The target is the acetyltransferase EpsM from Bacteroidota: MILYGASGHCKSVIDIAESISEEITRIYDDNPKVEAVCHIPVQKFLTEPSNAYEPWIVSIGNNRNRRKIAEKLTQNFGLLIHRTASVSSWSTVGDGTVIMANVVINTCTSIGKHCIINSGAVIEHDCQIEDFAHISPNASLAGGVTVGEGTHIGIGACVLPEIKIGKWVTIGAGAVIIKDVADGAVVVGNPGRIIG

The starting antibody Fv (numbered sequentially along each chain, with H: and L: setting its residues apart from the target's): VH: QVQLVQSGAEVKKPGSSVKVSCKASGYTFTSHDIHWVRQAPGQGLEWMGIIEINDDFIYYNQRFKGRVTITADESTSTAYMELSSLRSEDTAVYYCARMVSGKGSFDYWGQGTLVTVSS VL: DIVMTQTPLSLSVTPGQPASISCRSSQSLNMRDGDYALHWYLQKPGQSPQLLIYKASNRASGVPDRFSGSGSGTDFTLKISRVEAEDVGVYYCMQVLRYPHTFGQGTKLEIK

Computed backbone of the complex, before any changes:
């Protein structure tokens, strides 16, 4: 498996791969600051390898940057689910998504492409998480929640049942979301309030 | 006309090394990956490794654990495979093969090089 | 490593009769856009391997239409509708989805 992005998030992605015995053979970065991450060589990205058939993971934490890179790559994307994650067989997970340790994804939930479902997150039944979303560590989504494309749910945030969160929203750390959130909003606090 | 022409048969003693050449012609050498595959007498095919010449990438099958070295010389359009610390179990026919871009299949193979390891 | 298992390992066929070779992988070989990372080769006696079928179902250039490939996921089949004397040799499936690339054990086809 090939990774694109050699930042701190890359280390967490390597940890998932190791938990399921998936080999990471090389790492690409546009501006490498290190020669290796976890003993895996980092190369400057110039062009896609012409004959590489290995799946890719875009190991970039920033949602907009992850989308930008994913859109320029033309080869296969993989899927990484940590060995300790509990993912229902009735749920779906899109290509390019990474699911960290101790995540719970309950029944009939749909996870899009290139998402980050971070350590210890709980996503209840019948949720819809659109492409390029990031559900931060220990965030909790109750049943029937929708999270729009590119939205970032902050560390430890909680979302009440049936809430619809729009696209490119930022939910602050520890926020308690009790009503729907429009596209592009920045929400913080308990209860959640829009600040931008 | 695409051709991969390998060096001739070799007889080696245990503990020595062998270097097999694979000269490519009839196409742009850097446009395709070169793979190495071996076949022990009466046995199946075993993949040894790849060189992606244009991308400066090399991957070895870990079953050979540091004994295999794959290189390429663009100026002569020649790929090389070197196997060190030879054992009797390394007696095999060694093939180079060109991988088709976008298909992942080996469309042209070298004629094979018999390496015999005996005391 | 992805383990490739061929059945049967040996096949004896009367000329003009059909033949079928199975290849099973330990992991799915599905690729993006519905392609498969599975190829078939024939090694005729005393020759280098030659490509027969690429991406599970596509005949290589110059391969007669009596050869066909099918399958998806973990289960793939090579069929010869009417075996001819020139089809004698060892047939191999190969996966290219993961390193190391791996071959099946081979299926030796002989004429009765």
């Amino acid at each position: 498996m090939i990774l694109y992005g050699a930042s701190g998030h890359c280390k967490s992605v390597i940890d998932i791969a190791e938990s399921i015995s998936e080999e990471i053979t090389r790492i690409y970065d546009d501006n490498p600051k290190v020669e290796a991450v976890c003993h895996i060589p980092v190369q400057k990205f110039l062009t896609e390898p012409s004959n590489a058939y290995e799946p890719w993971i875009v190991s970039i934490g920033n949602n907009r940057n992850r989308r930008k890179i994913a859109e320029k790559l033309t080869q296969n994307f993989g899927l990484l689910i940590h060995r300790t994650a509990s993912v229902s067989s009735w749920s779906t997970v899109g290509d390019g998504t990474v699911i960290m340790a101790n995540v719970v994804i309950n029944t009939c939930t749909s996870i899009g492409k290139h998402c980050i479902i971070n350590s210890g997150a709980v996503i209840e039944h019948d949720c819809q998480i659109e492409d390029f979303a990031h559900i931060s560590p220990n965030a909790s989504l109750a049943g029937g929640v929708t999270v729009g494309e590119g939205t970032h749910i902050g560390i430890g945030a909680c979302v009440l049942p049936e809430i619809k969160i729009g696209k490119w929203v930022t939910i602050g750390a520890g926020a308690v979301i009790i009503k729907d959130v429009a596209d592009g909003a920045v929400v913080v606090g308990n209860p959640g309030r829009i600040i931008g | 006309q695409v051709q991969l022409v390998q060096s001739g048969a070799e007889v080696k003693k245990p503990g020595s090394s062998v270097k097999v050449s694979c000269k490519a012609s009839g196409y742009t050498f850097t446009s395709h990956d070169i793979h190495w595959v071996r076949q022990a007498p009466g046995q199946g095919l075993e993949w040894m490794g790849i060189i992606e010449i244009n991308d400066d990438f090399i991957y070895y099958n870990q079953r050979f654990k540091g004994r295999v070295t794959i290189t390429a010389d663009e100026s002569t359009s020649t790929a090389y495979m070197e196997l060190s610390s030879l054992r009797s179990e390394d007696t095999a026919v060694y093939y180079c093969a060109r991988m088709v871009s976008g298909k992942g299949s080996f469309d042209y193979w070298g004629q094979g090089t018999l390496v015999t390891v005996s005391s | 490593d992805i383990v490739m298992t061929q059945t049967p390992l040996s096949l004896s066929v009367t000329p003009g009769q059909p033949a079928s070779i199975s290849c099973r992988s330990s992991q799915s070989l599905n690729m993006r856009d519905g392609d498969y990372a599975l190829h078939w080769y024939l090694q005729k006696p005393g020759q280098s391997p030659q490509l027969l079928i690429y991406k599970a179902s596509n005949r290589a250039s110059g391969v007669p239409d009596r050869f066909s490939g099918s399958g998806s996921g973990t289960d793939f089949t090579l069929k010869i509708s009417r075996v001819e004397a020139e089809d004698v040799g060892v047939y191999y499936c190969m996966q290219v989805l993961r390193y190391p690339h791996t071959f099946g054990q081979g299926t030796k086809l002989e004429i009765k």

All structures and changes in binding described here are computed predictions, not laboratory measurements.

## Mutant 1: H:K103F

H:K103F, in CDR-H3, is predicted to diminish binding sharply. H:Lys103 hydrogen-bonds to the target's Tyr53 through its backbone, whereas the mutant cannot be placed reliably on the target. Phenylalanine has the same backbone groups, so that bond alone does not explain the loss. The start remains the working design.

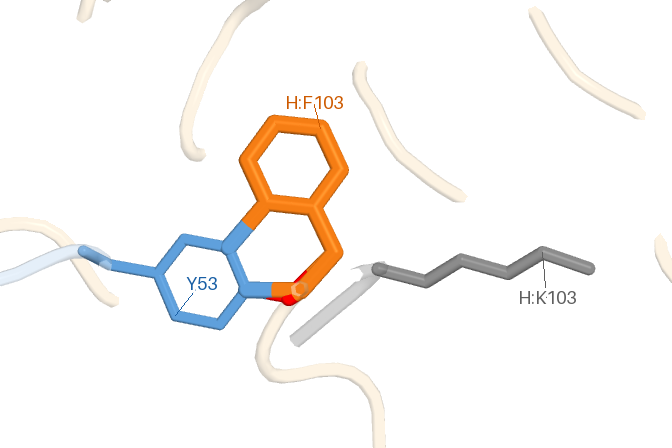
H:K103F beside Tyr53, with the old side chain in gray, the new one in orange and the target in blue. In every panel, a dashed line is a polar contact in that particular model; a bond that most other predictions lack is treated as absent in the text.

## Mutant 2: L:R32Y

With L:R32Y, in CDR-L1, computed binding goes down steeply. L:Arg32 hydrogen-bonds to the backbone of Gln75 and rests against Asn76, to which its own backbone also bonds. The mutant has no well-defined binding mode, perhaps because a rigid ring cannot adapt to this target loop.

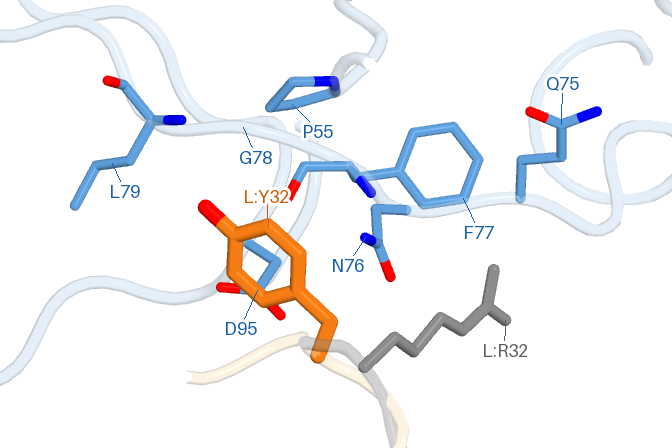
L:R32Y, laid onto the working design's pose, near Gln75, Asn76, Phe77 and Asp95.

## Mutant 3: L:Y99N

L:Y99N gives a poorer predicted binder. In CDR-L3, L:Tyr99 lies against Glu54, and with asparagine the arrangement of the complex becomes uncertain. The small amide probably cannot replace the ring's broad packing surface.

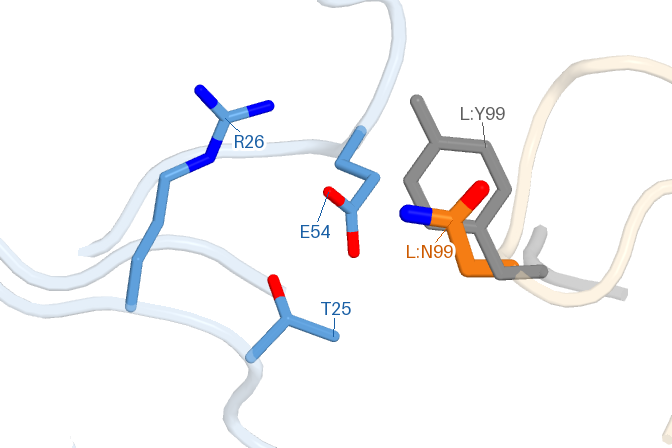
L:Y99N with the target's Thr25, Arg26 and Glu54.

## Mutant 4: L:R98H

The neighbouring substitution L:R98H is predicted to be severely damaging. L:Arg98 forms a salt bridge with Glu22 and leans on Pro55, while the mutant finds no dependable fit. Histidine, shorter and mostly neutral, seems ill suited to either role.

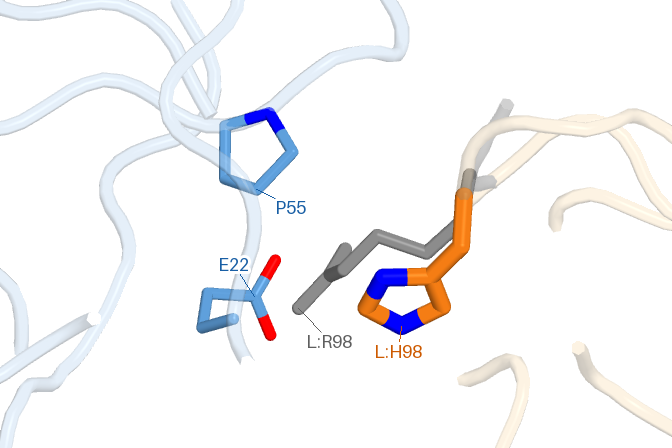
L:R98H with the target's Glu22 and Pro55.

## Mutant 5: L:R32S

L:R32S is predicted to boost binding and enters the working design. Serine gives up arginine's bond to Gln75 but keeps the backbone bond to Asn76, adds hydrogen bonds to Asn76 and the Phe77 backbone, and nestles against Phe77 and Asp95. L:Ala37 also gains contact with Tyr53. A small polar residue apparently lets the loops meet more closely than arginine or tyrosine does.

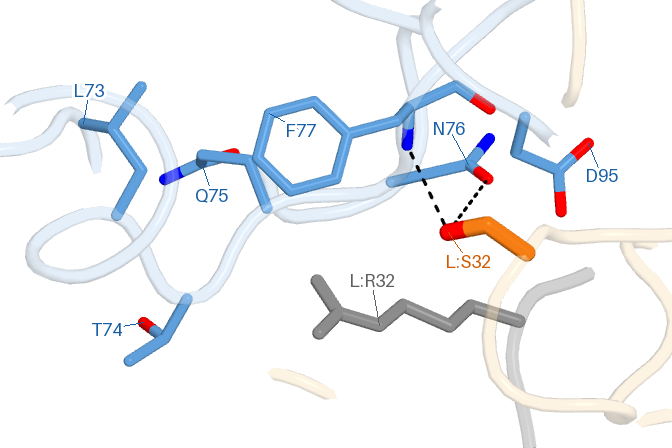
L:R32S among the target's Gln75, Asn76, Phe77 and Asp95.

## Mutant 6: L:N30R

Computed binding goes up with L:N30R, also in CDR-L1, and the substitution is carried forward. L:Asn30 has no persistent partner on the target, whereas arginine forms a salt bridge with Asp95. Its length and positive charge probably bring this carboxylate within reach.

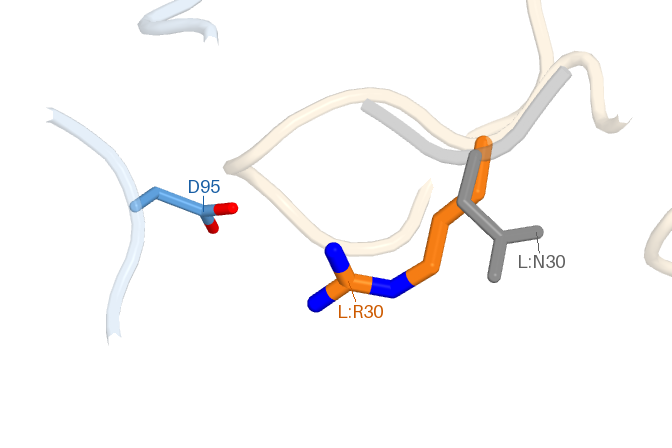
L:N30R and the target's Asp95.

## Mutant 7: H:N54H

H:N54H, in CDR-H2, ranks higher and joins the two light-chain substitutions in the working design. Asparagine only grazes Thr47, while histidine hydrogen-bonds to it. Elsewhere, Tyr53 trades its bond with the H:Lys103 backbone for one with L:His39. The imidazole's extra reach is a plausible cause of the gain, although the rearrangement may contribute.

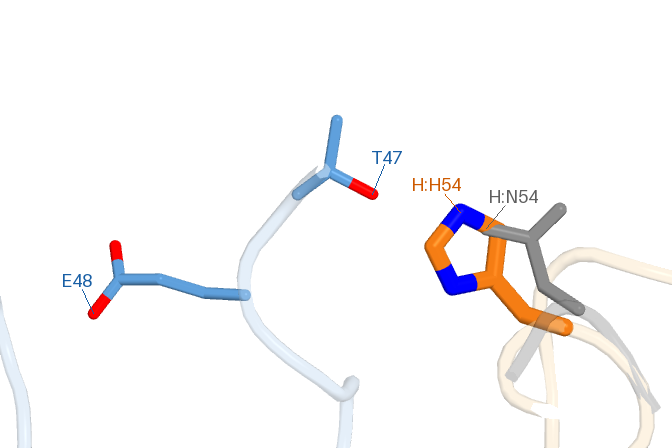
H:N54H beside the target's Thr47 and Glu48.

## Mutant 8: H:E52L

H:E52L, in CDR-H2, yields a much poorer predicted binder than the new working design. H:Glu52 forms a salt bridge with Arg26 on a target strand, which leucine merely brushes. The L:His39 bond to Tyr53 and the contact of L:Leu97 with Pro55 also disappear. Although the glutamate sits near the like-charged Glu54, its salt bridge appears to outweigh any repulsion.

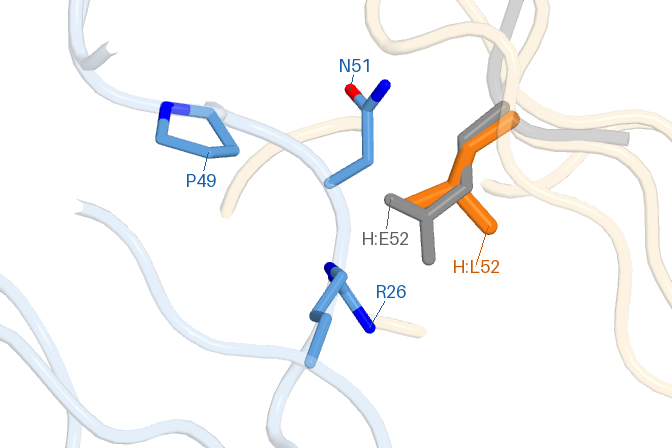
H:E52L with the target's Arg26, Pro49 and Asn51.

## Mutant 9: L:M31Y

L:M31Y, in CDR-L1, ranks far lower. Like methionine, tyrosine packs against Tyr53 and Asn76, and it adds a hydrogen bond to the Tyr53 backbone. However, Tyr53 loses L:His39 as a partner and meets H:Met99 and L:Tyr99 instead, while H:Asp33 loses its bond to Ser50. The bulkier ring may win its local bond at the expense of the surrounding fit.

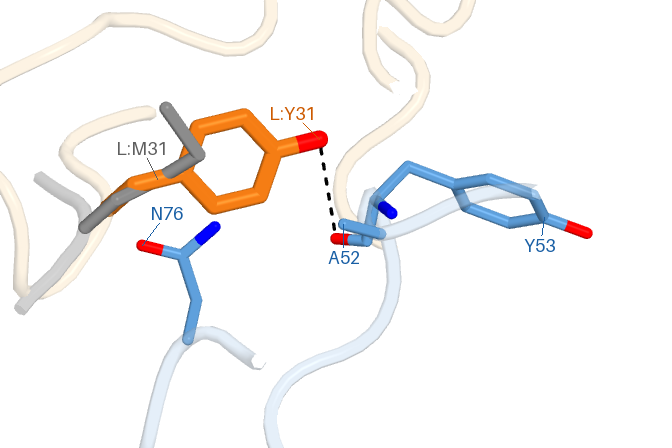
L:M31Y with the target's Ala52, Tyr53 and Asn76.

## Mutant 10: L:R98E

The charge reversal L:R98E is predicted to diminish binding greatly. Arginine pairs with Glu22 and packs against both it and Pro55, but with glutamate no trustworthy complex emerges. Repulsion from Glu22 is likely. Together with the histidine mutant, this suggests a need for a long, positively charged side chain.

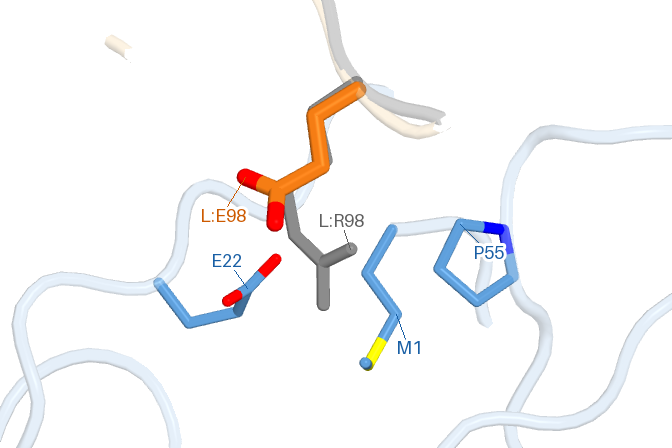
L:R98E near the target's Met1, Glu22 and Pro55.

## Mutant 11: H:F57W

Computed binding goes down with H:F57W, in CDR-H2. Phenylalanine covers Thr25 and Arg26, whereas tryptophan retains only Arg26. Contacts also shift around Asn51 and Tyr53, with loss of the L:His39 hydrogen bond. The larger indole seems to match this patch less well.

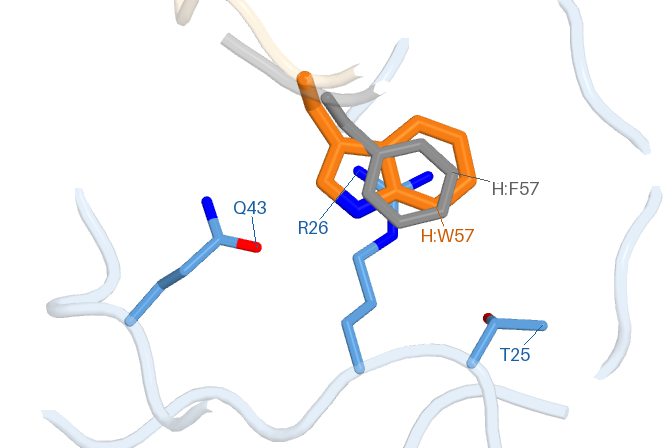
H:F57W with the target's Thr25, Arg26 and Gln43.

## Mutant 12: L:Y99R

L:Y99R is predicted to be highly damaging. In the working design, L:Tyr99 hydrogen-bonds to Asn51 as well as lying against Glu54. Arginine replaces these contacts with a salt bridge to Glu54 but comes close to Arg26, and L:His39 and L:Leu97 disengage from Tyr53 and Pro55. Repulsion may offset the new ion pair, and, as with asparagine, the ring is probably missed.

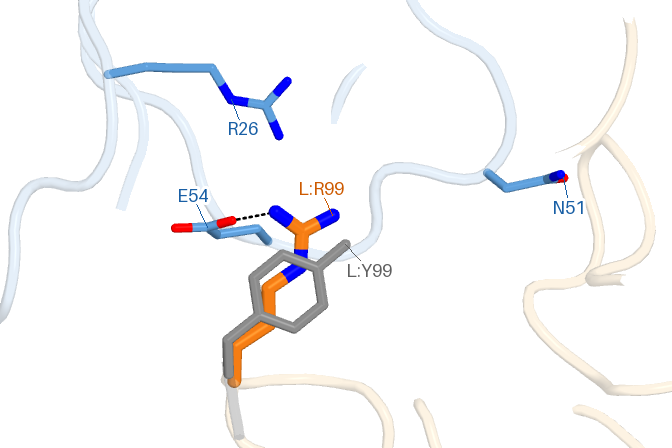
L:Y99R among the target's Arg26, Asn51 and Glu54.

## Mutant 13: H:S101L

H:S101L, in CDR-H3, makes a far poorer predicted binder. Serine touches Ser50 and shares a backbone-to-backbone hydrogen bond with Ala52. Leucine keeps only the Ser50 contact, and the L:His39 bond and L:Leu97 packing are lost, although H:Lys103 and L:Ala37 regain Tyr53. The added bulk may push the two backbones out of alignment.

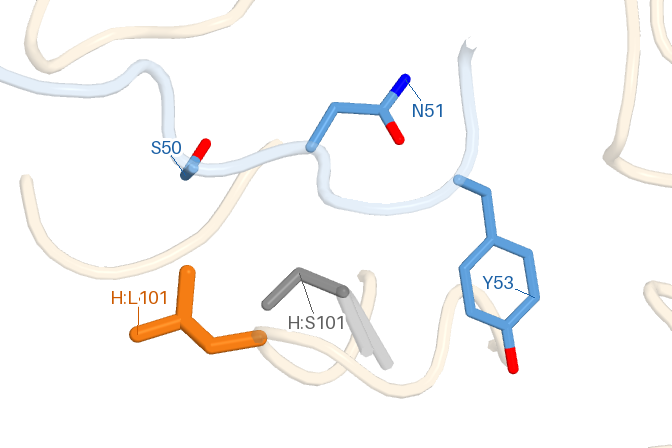
H:S101L beside the target's Ser50, Asn51 and Tyr53.

## Mutant 14: H:G102L

One position along, H:G102L ranks much lower. The glycine backbone hydrogen-bonds to Tyr53, whereas leucine makes no lasting contact. L:His39 and L:Leu97 also lose hold of Tyr53 and Pro55. Glycine probably permits a close approach or a loop shape that leucine cannot.

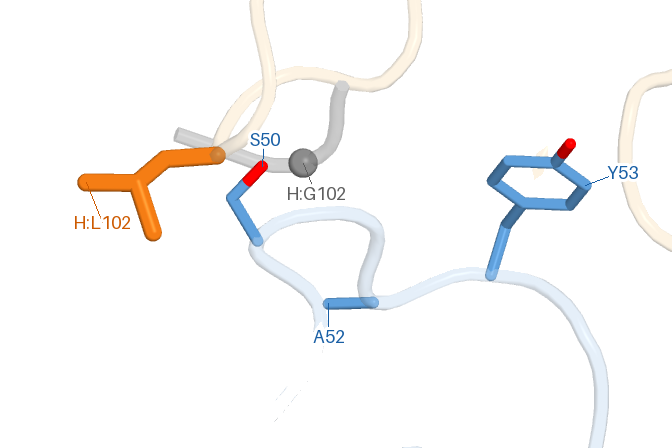
H:G102L with the target's Ser50, Ala52 and Tyr53.

## Mutant 15: L:R30Y

L:R30Y is predicted to diminish binding markedly. The salt bridge to Asp95 gives way to a glancing contact, and Tyr53 exchanges L:His39 and L:Lys55 for H:Met99 and L:His101. Since both tyrosine and the original asparagine rank below arginine, positive charge is probably what counts here.

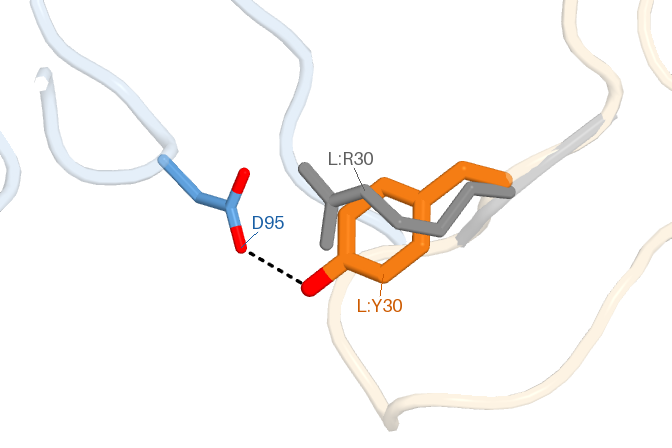
L:R30Y and the target's Asp95.

## What the target wants from a binder

The best design of the series combines L:R32S, L:N30R and H:N54H. It ranks far higher than the start, and its interface is predicted with confidence.

Its sequence: VH: QVQLVQSGAEVKKPGSSVKVSCKASGYTFTSHDIHWVRQAPGQGLEWMGIIEIHDDFIYYNQRFKGRVTITADESTSTAYMELSSLRSEDTAVYYCARMVSGKGSFDYWGQGTLVTVSS VL: DIVMTQTPLSLSVTPGQPASISCRSSQSLRMSDGDYALHWYLQKPGQSPQLLIYKASNRASGVPDRFSGSGSGTDFTLKISRVEAEDVGVYYCMQVLRYPHTFGQGTKLEIK

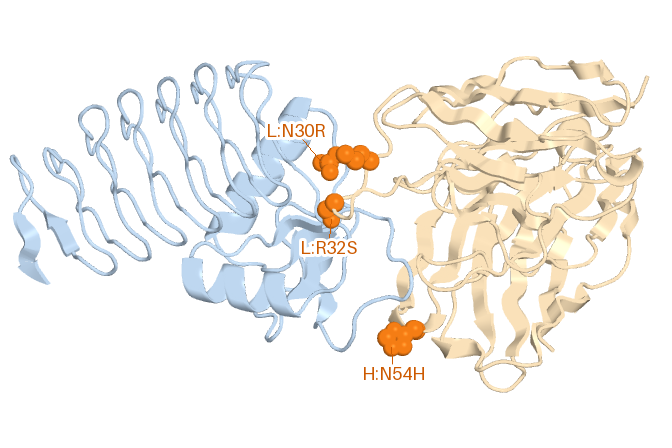
The final complex, with the target in pale blue, the binder in pale orange and the side chains that differ from the start as orange spheres.

The predictions favor complementary charges at three sites: L:Arg30 opposite Asp95, L:Arg98 opposite Glu22 and H:Glu52 opposite Arg26, which also pairs with H:Asp55. They favor small residues where the binder meets target loops, with L:Ser32 at Asn76 and Phe77, and H:Ser101 and H:Gly102 along Ser50 to Tyr53. At Thr47, they prefer the hydrogen-bonding H:His54.

The favored packing comes from the flexible L:Met31 against Tyr53 and Asn76, the phenyl ring of H:Phe57 across Thr25 and Arg26, and the polar aromatic L:Tyr99 at Asn51 and Glu54. Tyr53 is a hub of the modelled interface, also held by L:His39, L:Lys55 and L:Val96, none of which is varied here.

The predictions argue against removing the paired charges, enlarging the small or well-fitted residues, giving up the ring of L:Tyr99, and replacing H:Lys103 with phenylalanine. An added hydrogen bond or salt bridge does not ensure better predicted binding when neighbouring contacts are lost with it.